The target is a bacterial Peptidase M15A C-terminal domain-containing protein, possibly just one domain of it. Its site combines a helical face, neighbouring strands and flanking loops, and the binder is a 91-residue minibinder.

Target sequence: MAEPRTKNFKPSELRCKCDFCKGEVPNECDPYALRMLQRIRDEVGPLGLSSAYRCARHPEESKKASPGQHFKGVAFDILVPWGVKRMQIVELALKLGAKGFGFANSFLHIDWRVSGEPVSWTYH

Starting binder sequence: MSKRIKLLDAIAEGKKLVVTYEFDGKTETFTVTKKGKEESFLIILMTFKKYYAIIVFSPEGNLLFFLSKKEKKKFEKFKKAFEEFLKAVNK

In silico complex, binder last:
Amino acid sequence: MAEPRTKNFKPSELRCKCDFCKGEVPNECDPYALRMLQRIRDEVGPLGLSSAYRCARHPEESKKASPGQHFKGVAFDILVPWGVKRMQIVELALKLGAKGFGFANSFLHIDWRVSGEPVSWTYH
Amino acid sequence: MSKRIKLLDAIAEGKKLVVTYEFDGKTETFTVTKKGKEESFLIILMTFKKYYAIIVFSPEGNLLFFLSKKEKKKFEKFKKAFEEFLKAVNK
Repeated sequence: MAEPRTKNFKPSELRCKCDFCKGEVPNECDPYALRMLQRIRDEVGPLGLSSAYRCARHPEESKKASPGQHFKGVAFDILVPWGVKRMQIVELALKLGAKGFGFANSFLHIDWRVSGEPVSWTYH
Repeated sequence: MSKRIKLLDAIAEGKKLVVTYEFDGKTETFTVTKKGKEESFLIILMTFKKYYAIIVFSPEGNLLFFLSKKEKKKFEKFKKAFEEFLKAVNK
């Protein structure tokens, strides 16, 4: 099967970057979530990612008692700080059905989690 | 690790919007002000089928609140406080 990708999000930027994968193992991003991310990119212009798919051995994933949204392939950490563009991305993602939102100083976490109530948090 | 936030209240105090919320079991306050002529905040209120969302962004922090439809009074109070705040800063 072809590795998940979109017009503007290539496999290399979607792959897990942990010390075990080293960006060389095919990503397992969810096709629907990827299409939603592409629709946001189409509207707001180029977006950089600091993280997308995370394998089970990824440090942040291995800490979790259950599979996280990056492991499920529905989460993206977007390199966009505070400003109008970040606001536009959050508003669009909400309209496109994203349900998880994490706010860091330099990046924005968005996920299309399948179940559960919508949730937001900050990274301190 | 990550901690959920919950909107408790919002009031306009002149040219300040004072937002009270719960974080990690504690009551916190986030104050929005307009400083000079430059934009110093971005606030959007949204209504969806199953919930409301309130986006409160400033250089000091980003908050996104989800409210259930049962919390309509809280959403409307935020809206009224925000409208009063806007009137005050736009005079």

The target's helical face carries Met87, Val90 and Leu94 among the charged Arg86, Glu91 and Lys95. Its strands supply Phe101, Phe103 and Val119 through Thr122, and its loops add Trp82, Pro118 and His124. Below, residues numbered 82 or higher are the target's, and the rest are the binder's.

All structures and effects on binding are a prediction model's estimates, presumably reasonable but not measured. Each step makes one mutation in the incumbent, the best design so far.

What happens when Phe66, on the binder's sixth strand, is changed to Asn?

Result: Predicted binding is greatly reduced, and the starting design stays. Phe66 lies against the target's Leu94, Phe101, Pro118, Val119 and Ser120, whereas the Asn variant cannot be placed reliably. A small polar amide probably cannot cover this largely hydrophobic patch.

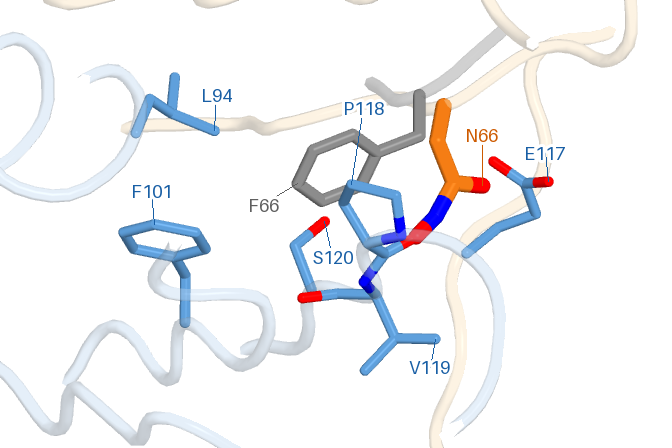
Phe66 to Asn, with the old side chain gray, the new one orange, and target residues including Leu94, Phe101 and Pro118 blue. These views use one predicted model apiece and draw its polar contacts as dashes; the text counts only contacts that most of the models share.

How does Ser58 to Thr, on the fifth strand, fare?

Result: This is a better predicted binder and becomes the incumbent. The backbone hydrogen bond from Ser58 to the target's Trp82 gives way to a glancing contact, while binder Leu42 gains packing against that tryptophan. The benefit may therefore be indirect.

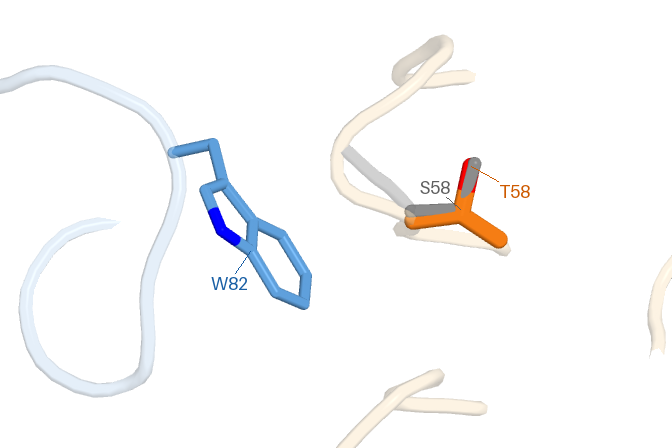
Ser58 to Thr beside the target's Trp82.

What does Phe66 to Ile do?

Result: It is predicted to weaken binding sharply, so Phe stays. Ile keeps Pro118 but loses Leu94, Phe101 and Val119, and binder Ile55 also loses Leu94. Hydrophobic character alone seems insufficient without the ring's reach.

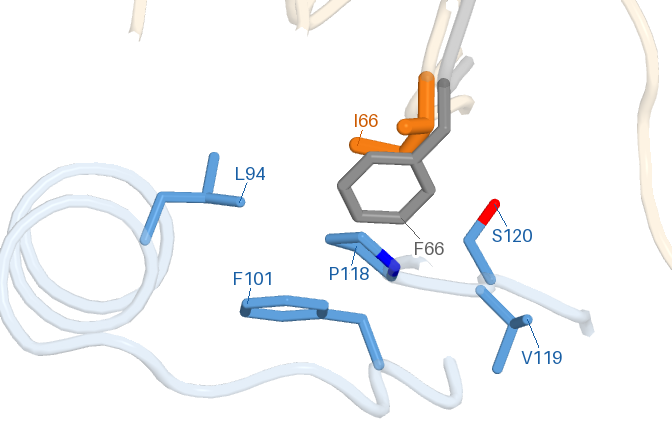
Phe66 to Ile near the target's Leu94, Phe101, Pro118 and Val119.

In a binder loop, what follows from Phe48 to Lys?

Result: The variant is a far poorer predicted binder and is dropped. Packing against Leu94 and Lys95 is replaced by a hydrogen bond to the Leu94 backbone, with contacts both gained and lost elsewhere. That bond apparently cannot repay the loss of a broad nonpolar surface.

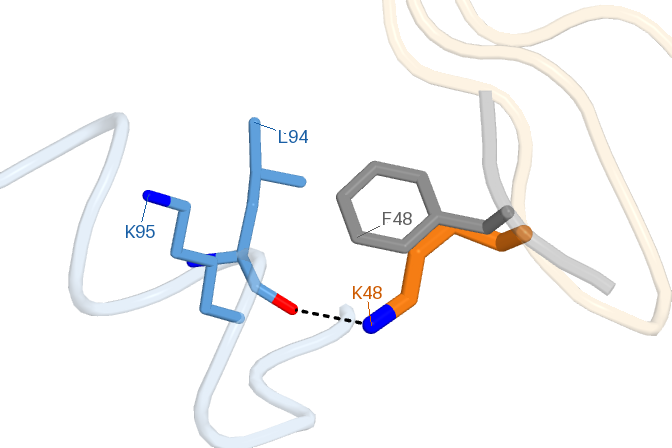
Phe48 to Lys beside the target's Leu94 and Lys95.

How about Met46 to Arg, on the fourth strand?

Result: Predicted binding is reduced, and Met is kept. Met rests against Glu91, Leu94 and Lys95. Arg forms a salt bridge with Glu91 but brings its positive charge near Lys95, which also loses contact with binder Phe48. Repulsion and lost packing plausibly outweigh the bridge.

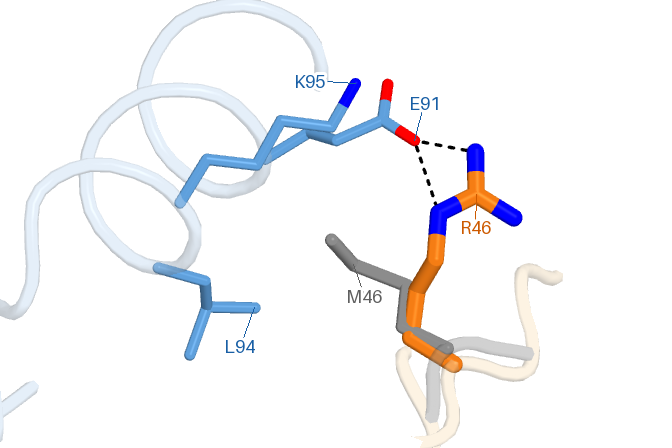
Met46 to Arg with the target's Glu91, Leu94 and Lys95.

What if the loop residue Pro59 is changed to Met?

Result: The mutation is predicted to weaken binding and is set aside. Both side chains contact Trp82, but binder Leu42 loses that tryptophan as Thr58 recovers the backbone bond to it. Proline's rigidity may help hold a more favorable arrangement.

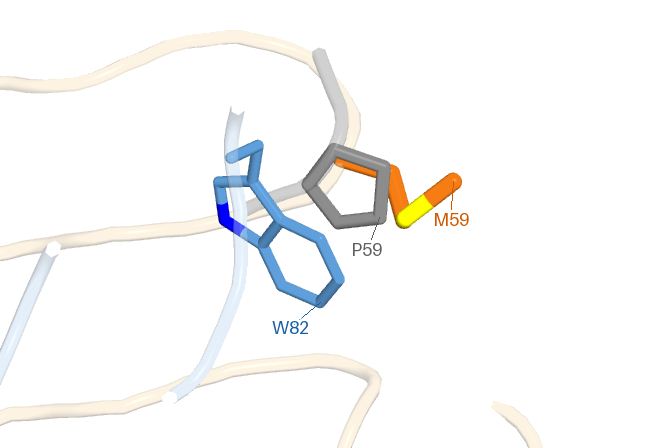
Pro59 to Met next to the target's Trp82.

How does Phe66 to Tyr compare with the incumbent?

Result: It is a much poorer predicted binder, so Phe remains. Tyr touches the same Leu94, Phe101, Pro118 and Val119, so the contacts do not explain the gap. One possibility is the cost of burying its hydroxyl in nonpolar surroundings.

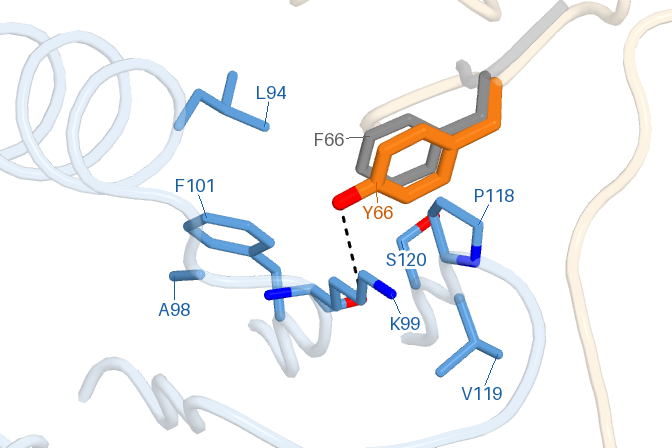
Phe66 to Tyr among target residues including Leu94, Ala98, Lys99 and Phe101.

And Phe66 to Leu?

Result: Predicted binding falls steeply, and the incumbent stands. Leu holds Pro118 and Val119 but misses Leu94 and Phe101, although binder Ile55 gains Glu91. Taken together, the substitutions suggest that this patch prefers a large, flat, wholly nonpolar side chain.

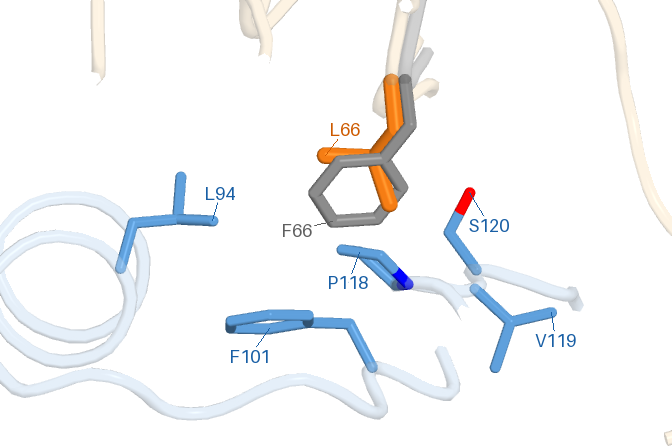
Phe66 to Leu with the target's Leu94, Phe101, Pro118 and Val119.

Nearby on the sixth strand, what comes of Leu64 to Thr?

Result: This is predicted to weaken binding greatly and is rejected. Leu64 nestles against Phe101, Phe103 and Ser120, and its backbone hydrogen-bonds to Ser120. With Thr, no dependable binding arrangement emerges, perhaps because a short, polar side chain suits those aromatic neighbours badly.

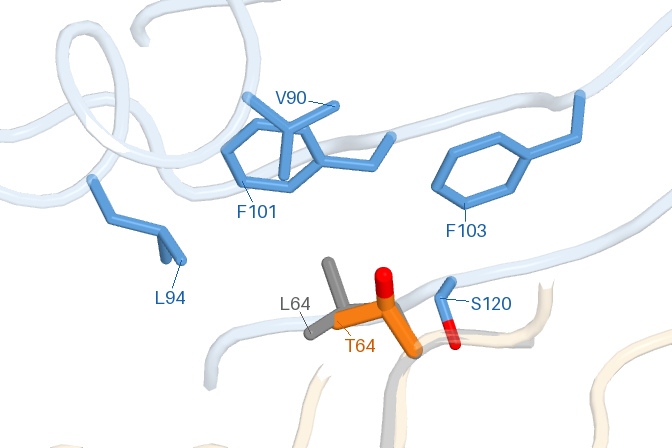
Leu64 to Thr near the target's Phe101, Phe103 and Ser120.

On the same strand, what is the effect of Asn62 to Met?

Result: Predicted binding is reduced, so Asn stays. Met keeps Phe103 and adds packing with Arg86, Met87 and Val90, but gives up the hydrogen bond to Arg86. Among other shifts, binder Leu42 and Phe48 lose contacts. The added packing seems worth less than what it displaces.

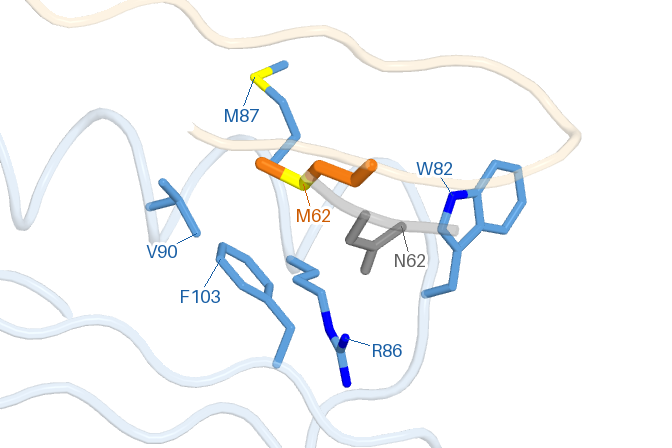
Asn62 to Met with the target's Arg86, Met87, Val90 and Phe103.

What does the fifth-strand mutation Ile55 to Tyr bring?

Result: A poorer predicted binder, which is not carried forward. Tyr retains Met87 and Val90 but trades Leu94 for Phe103. Contacts also shift elsewhere, including loss of the backbone bond between binder Ile5 and target Ser120, so the bulky ring may nudge the binder out of position.

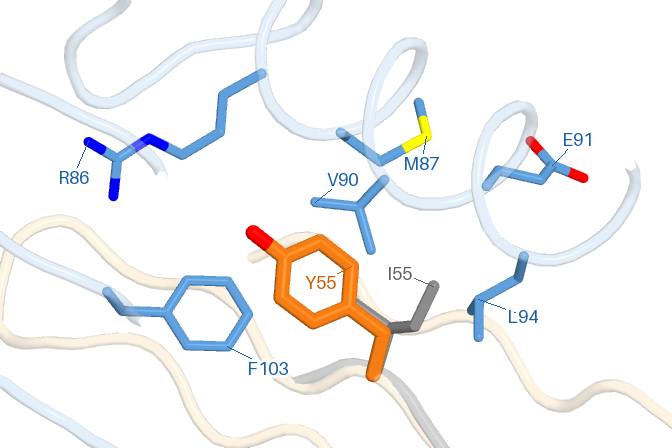
Ile55 to Tyr among the target's Met87, Val90, Leu94 and Phe103.

What about Ile55 to Leu?

Result: Predicted binding is reduced, and Ile is retained. Both isomers contact Met87, Val90 and Leu94, and binder Phe66 gains Ser120, so the contacts offer no clear cause. Ile's branching close to the backbone may suit the strand better.

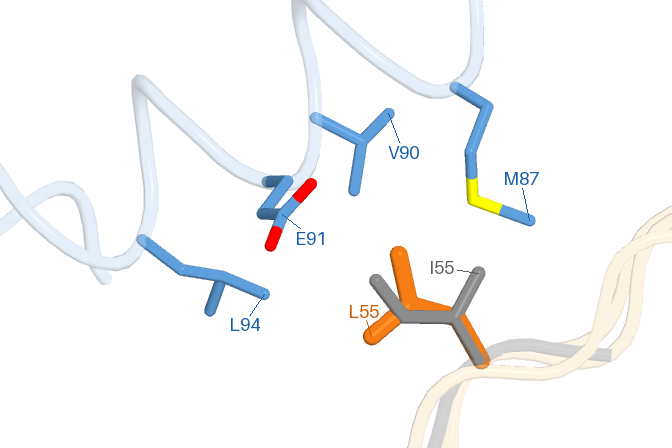
Ile55 to Leu beside the target's Met87, Val90 and Leu94.

How does the design respond to Leu64 to Ala?

Result: The mutation is predicted to weaken binding, so Leu stays. Ala preserves the Phe103 contact and the backbone bond to Ser120 but loses packing with Phe101 and Ser120, while binder Phe23 gains Trp121. The penalty is milder than with Thr, suggesting that polarity or branching matters here as well as size.

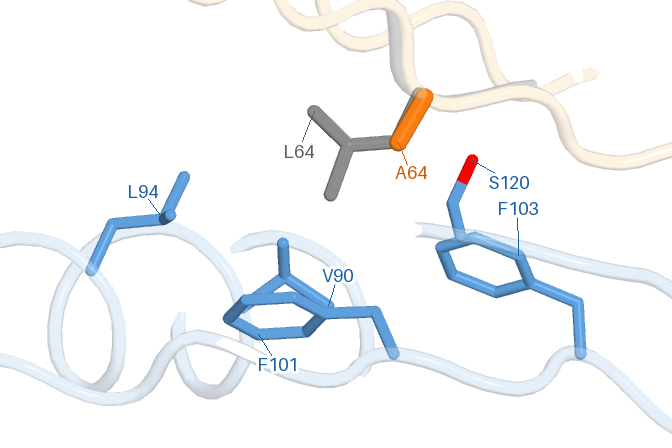
Leu64 to Ala with the target's Phe101, Phe103 and Ser120.

On the second strand, what happens with Phe23 to Glu?

Result: Predicted binding is improved, and Glu23 joins Thr58 in the incumbent. Phe only grazes Thr122 and His124, whereas Glu hydrogen-bonds to Thr122. A polar group with a partner probably serves this spot better than an underused ring.

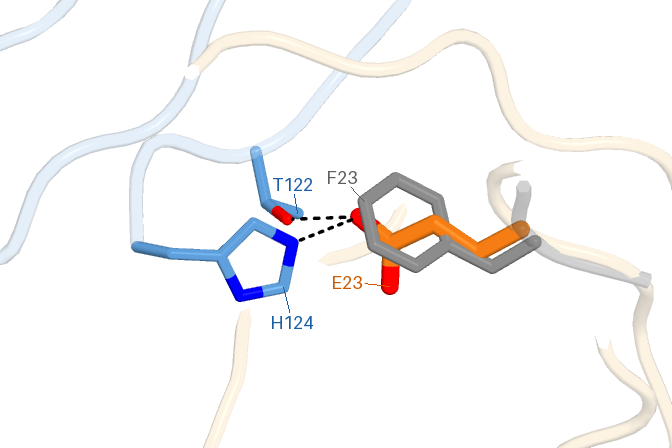
Phe23 to Glu near the target's Thr122 and His124.

Back on the fifth strand, how does Phe57 to Leu turn out?

Result: It is predicted to strengthen binding and is carried forward. Phe contacts Trp82, Arg86, Met87, Val90 and Phe103. Leu keeps only Arg86 and Met87, while binder Ile55 gains Glu91. The contacts alone do not explain the gain, though a smaller side chain may let its neighbours settle more comfortably.

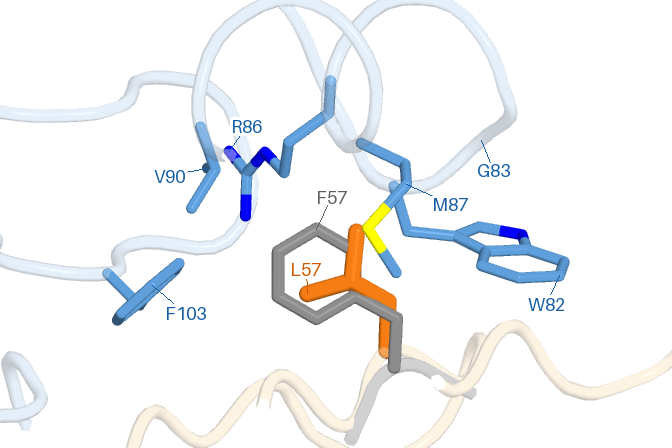
Phe57 to Leu among the target's Trp82, Arg86, Met87, Val90 and Phe103.

What does Phe48 to Asp do in its loop?

Result: Predicted binding is greatly reduced, and Phe is kept. The packing against Leu94 and Lys95 disappears, and Asp finds no lasting partner despite the lysine's opposite charge. As with Lys at this position, losing nonpolar cover is the likely cost.

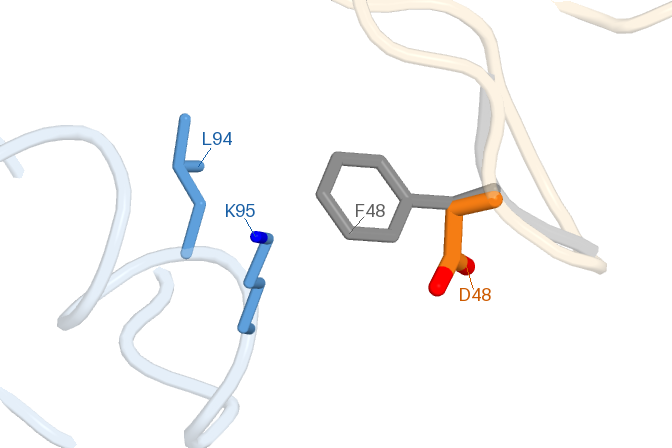
Phe48 to Asp beside the target's Leu94 and Lys95.

Where does Leu57 to Val lead?

Result: The variant is a far poorer predicted binder, so Leu remains. Val contacts Trp82 and Met87 but loses Arg86, while binder Lys3 picks up His124. Both Phe and Leu reach Arg86, so Val may simply be too short.

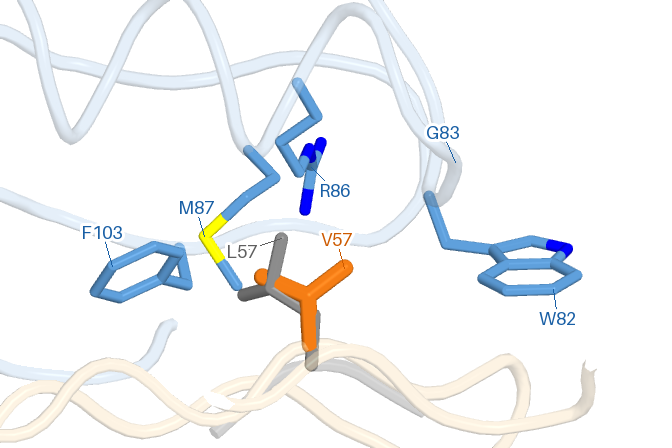
Leu57 to Val with the target's Trp82, Arg86 and Met87.

In the loop near the binder's N terminus, what follows from Ile5 to Asn?

Result: This is predicted to weaken binding severely and is discarded. Ile5 lies against Ser120 and Trp121 and shares a backbone-to-backbone hydrogen bond with Ser120. The Asn variant has no trustworthy placement on the target, suggesting that the nonpolar side chain helps secure that pairing.

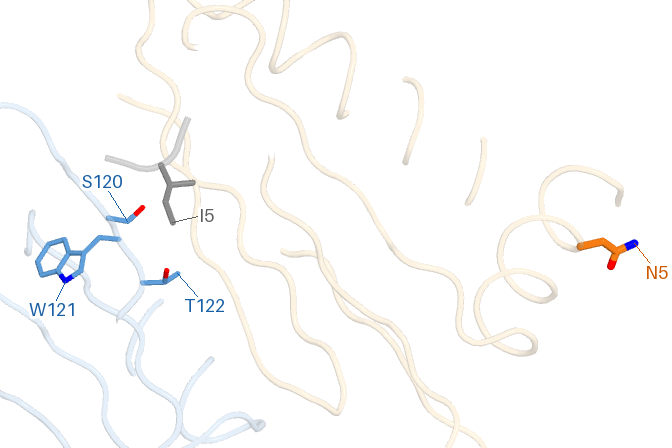
Ile5 to Asn, laid onto the earlier design's pose, with the target's Ser120, Trp121 and Thr122.

The best design overall carries Phe23 to Glu, Phe57 to Leu and Ser58 to Thr. It is a far better predicted binder than the start, with a confidently modelled interface.

Final binder sequence: MSKRIKLLDAIAEGKKLVVTYEEDGKTETFTVTKKGKEESFLIILMTFKKYYAIIVLTPEGNLLFFLSKKEKKKFEKFKKAFEEFLKAVNK

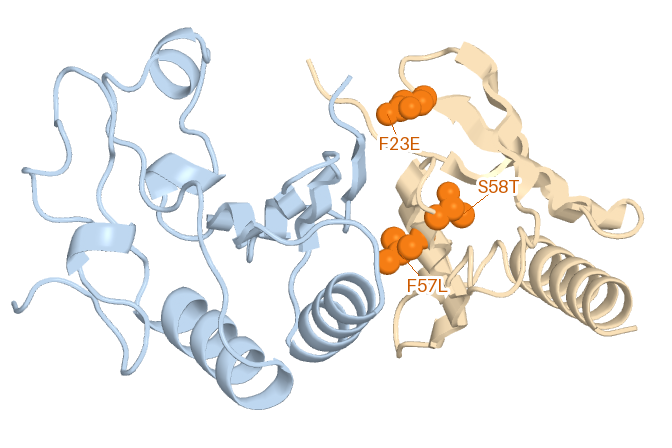
The whole final complex, with the target pale blue, the binder pale orange and the side chains that differ from the start as orange spheres.

Against this target, the predictions favor a closely fitted hydrophobic core. On the binder, that means Phe66 over the target's Leu94, Phe101, Pro118 and Val119, Leu64 against Phe101 and Phe103, and Phe48 and Met46 over Leu94 and Lys95. Along the target's helix, Ile is preferred at binder position 55, and Leu at 57 does better than the larger Phe or the shorter Val. Binder Ile5 supports backbone pairing with Ser120, while Thr58 and Pro59 are favored near Trp82.

Polar side chains are favored at particular spots, with binder Glu23 bonding to Thr122 and Asn62 to Arg86. The predictions argue against the charged replacements tried at binder positions 46 and 48, polar groups at 5, 64 and 66, and smaller side chains at 64 and 66, even hydrophobic ones.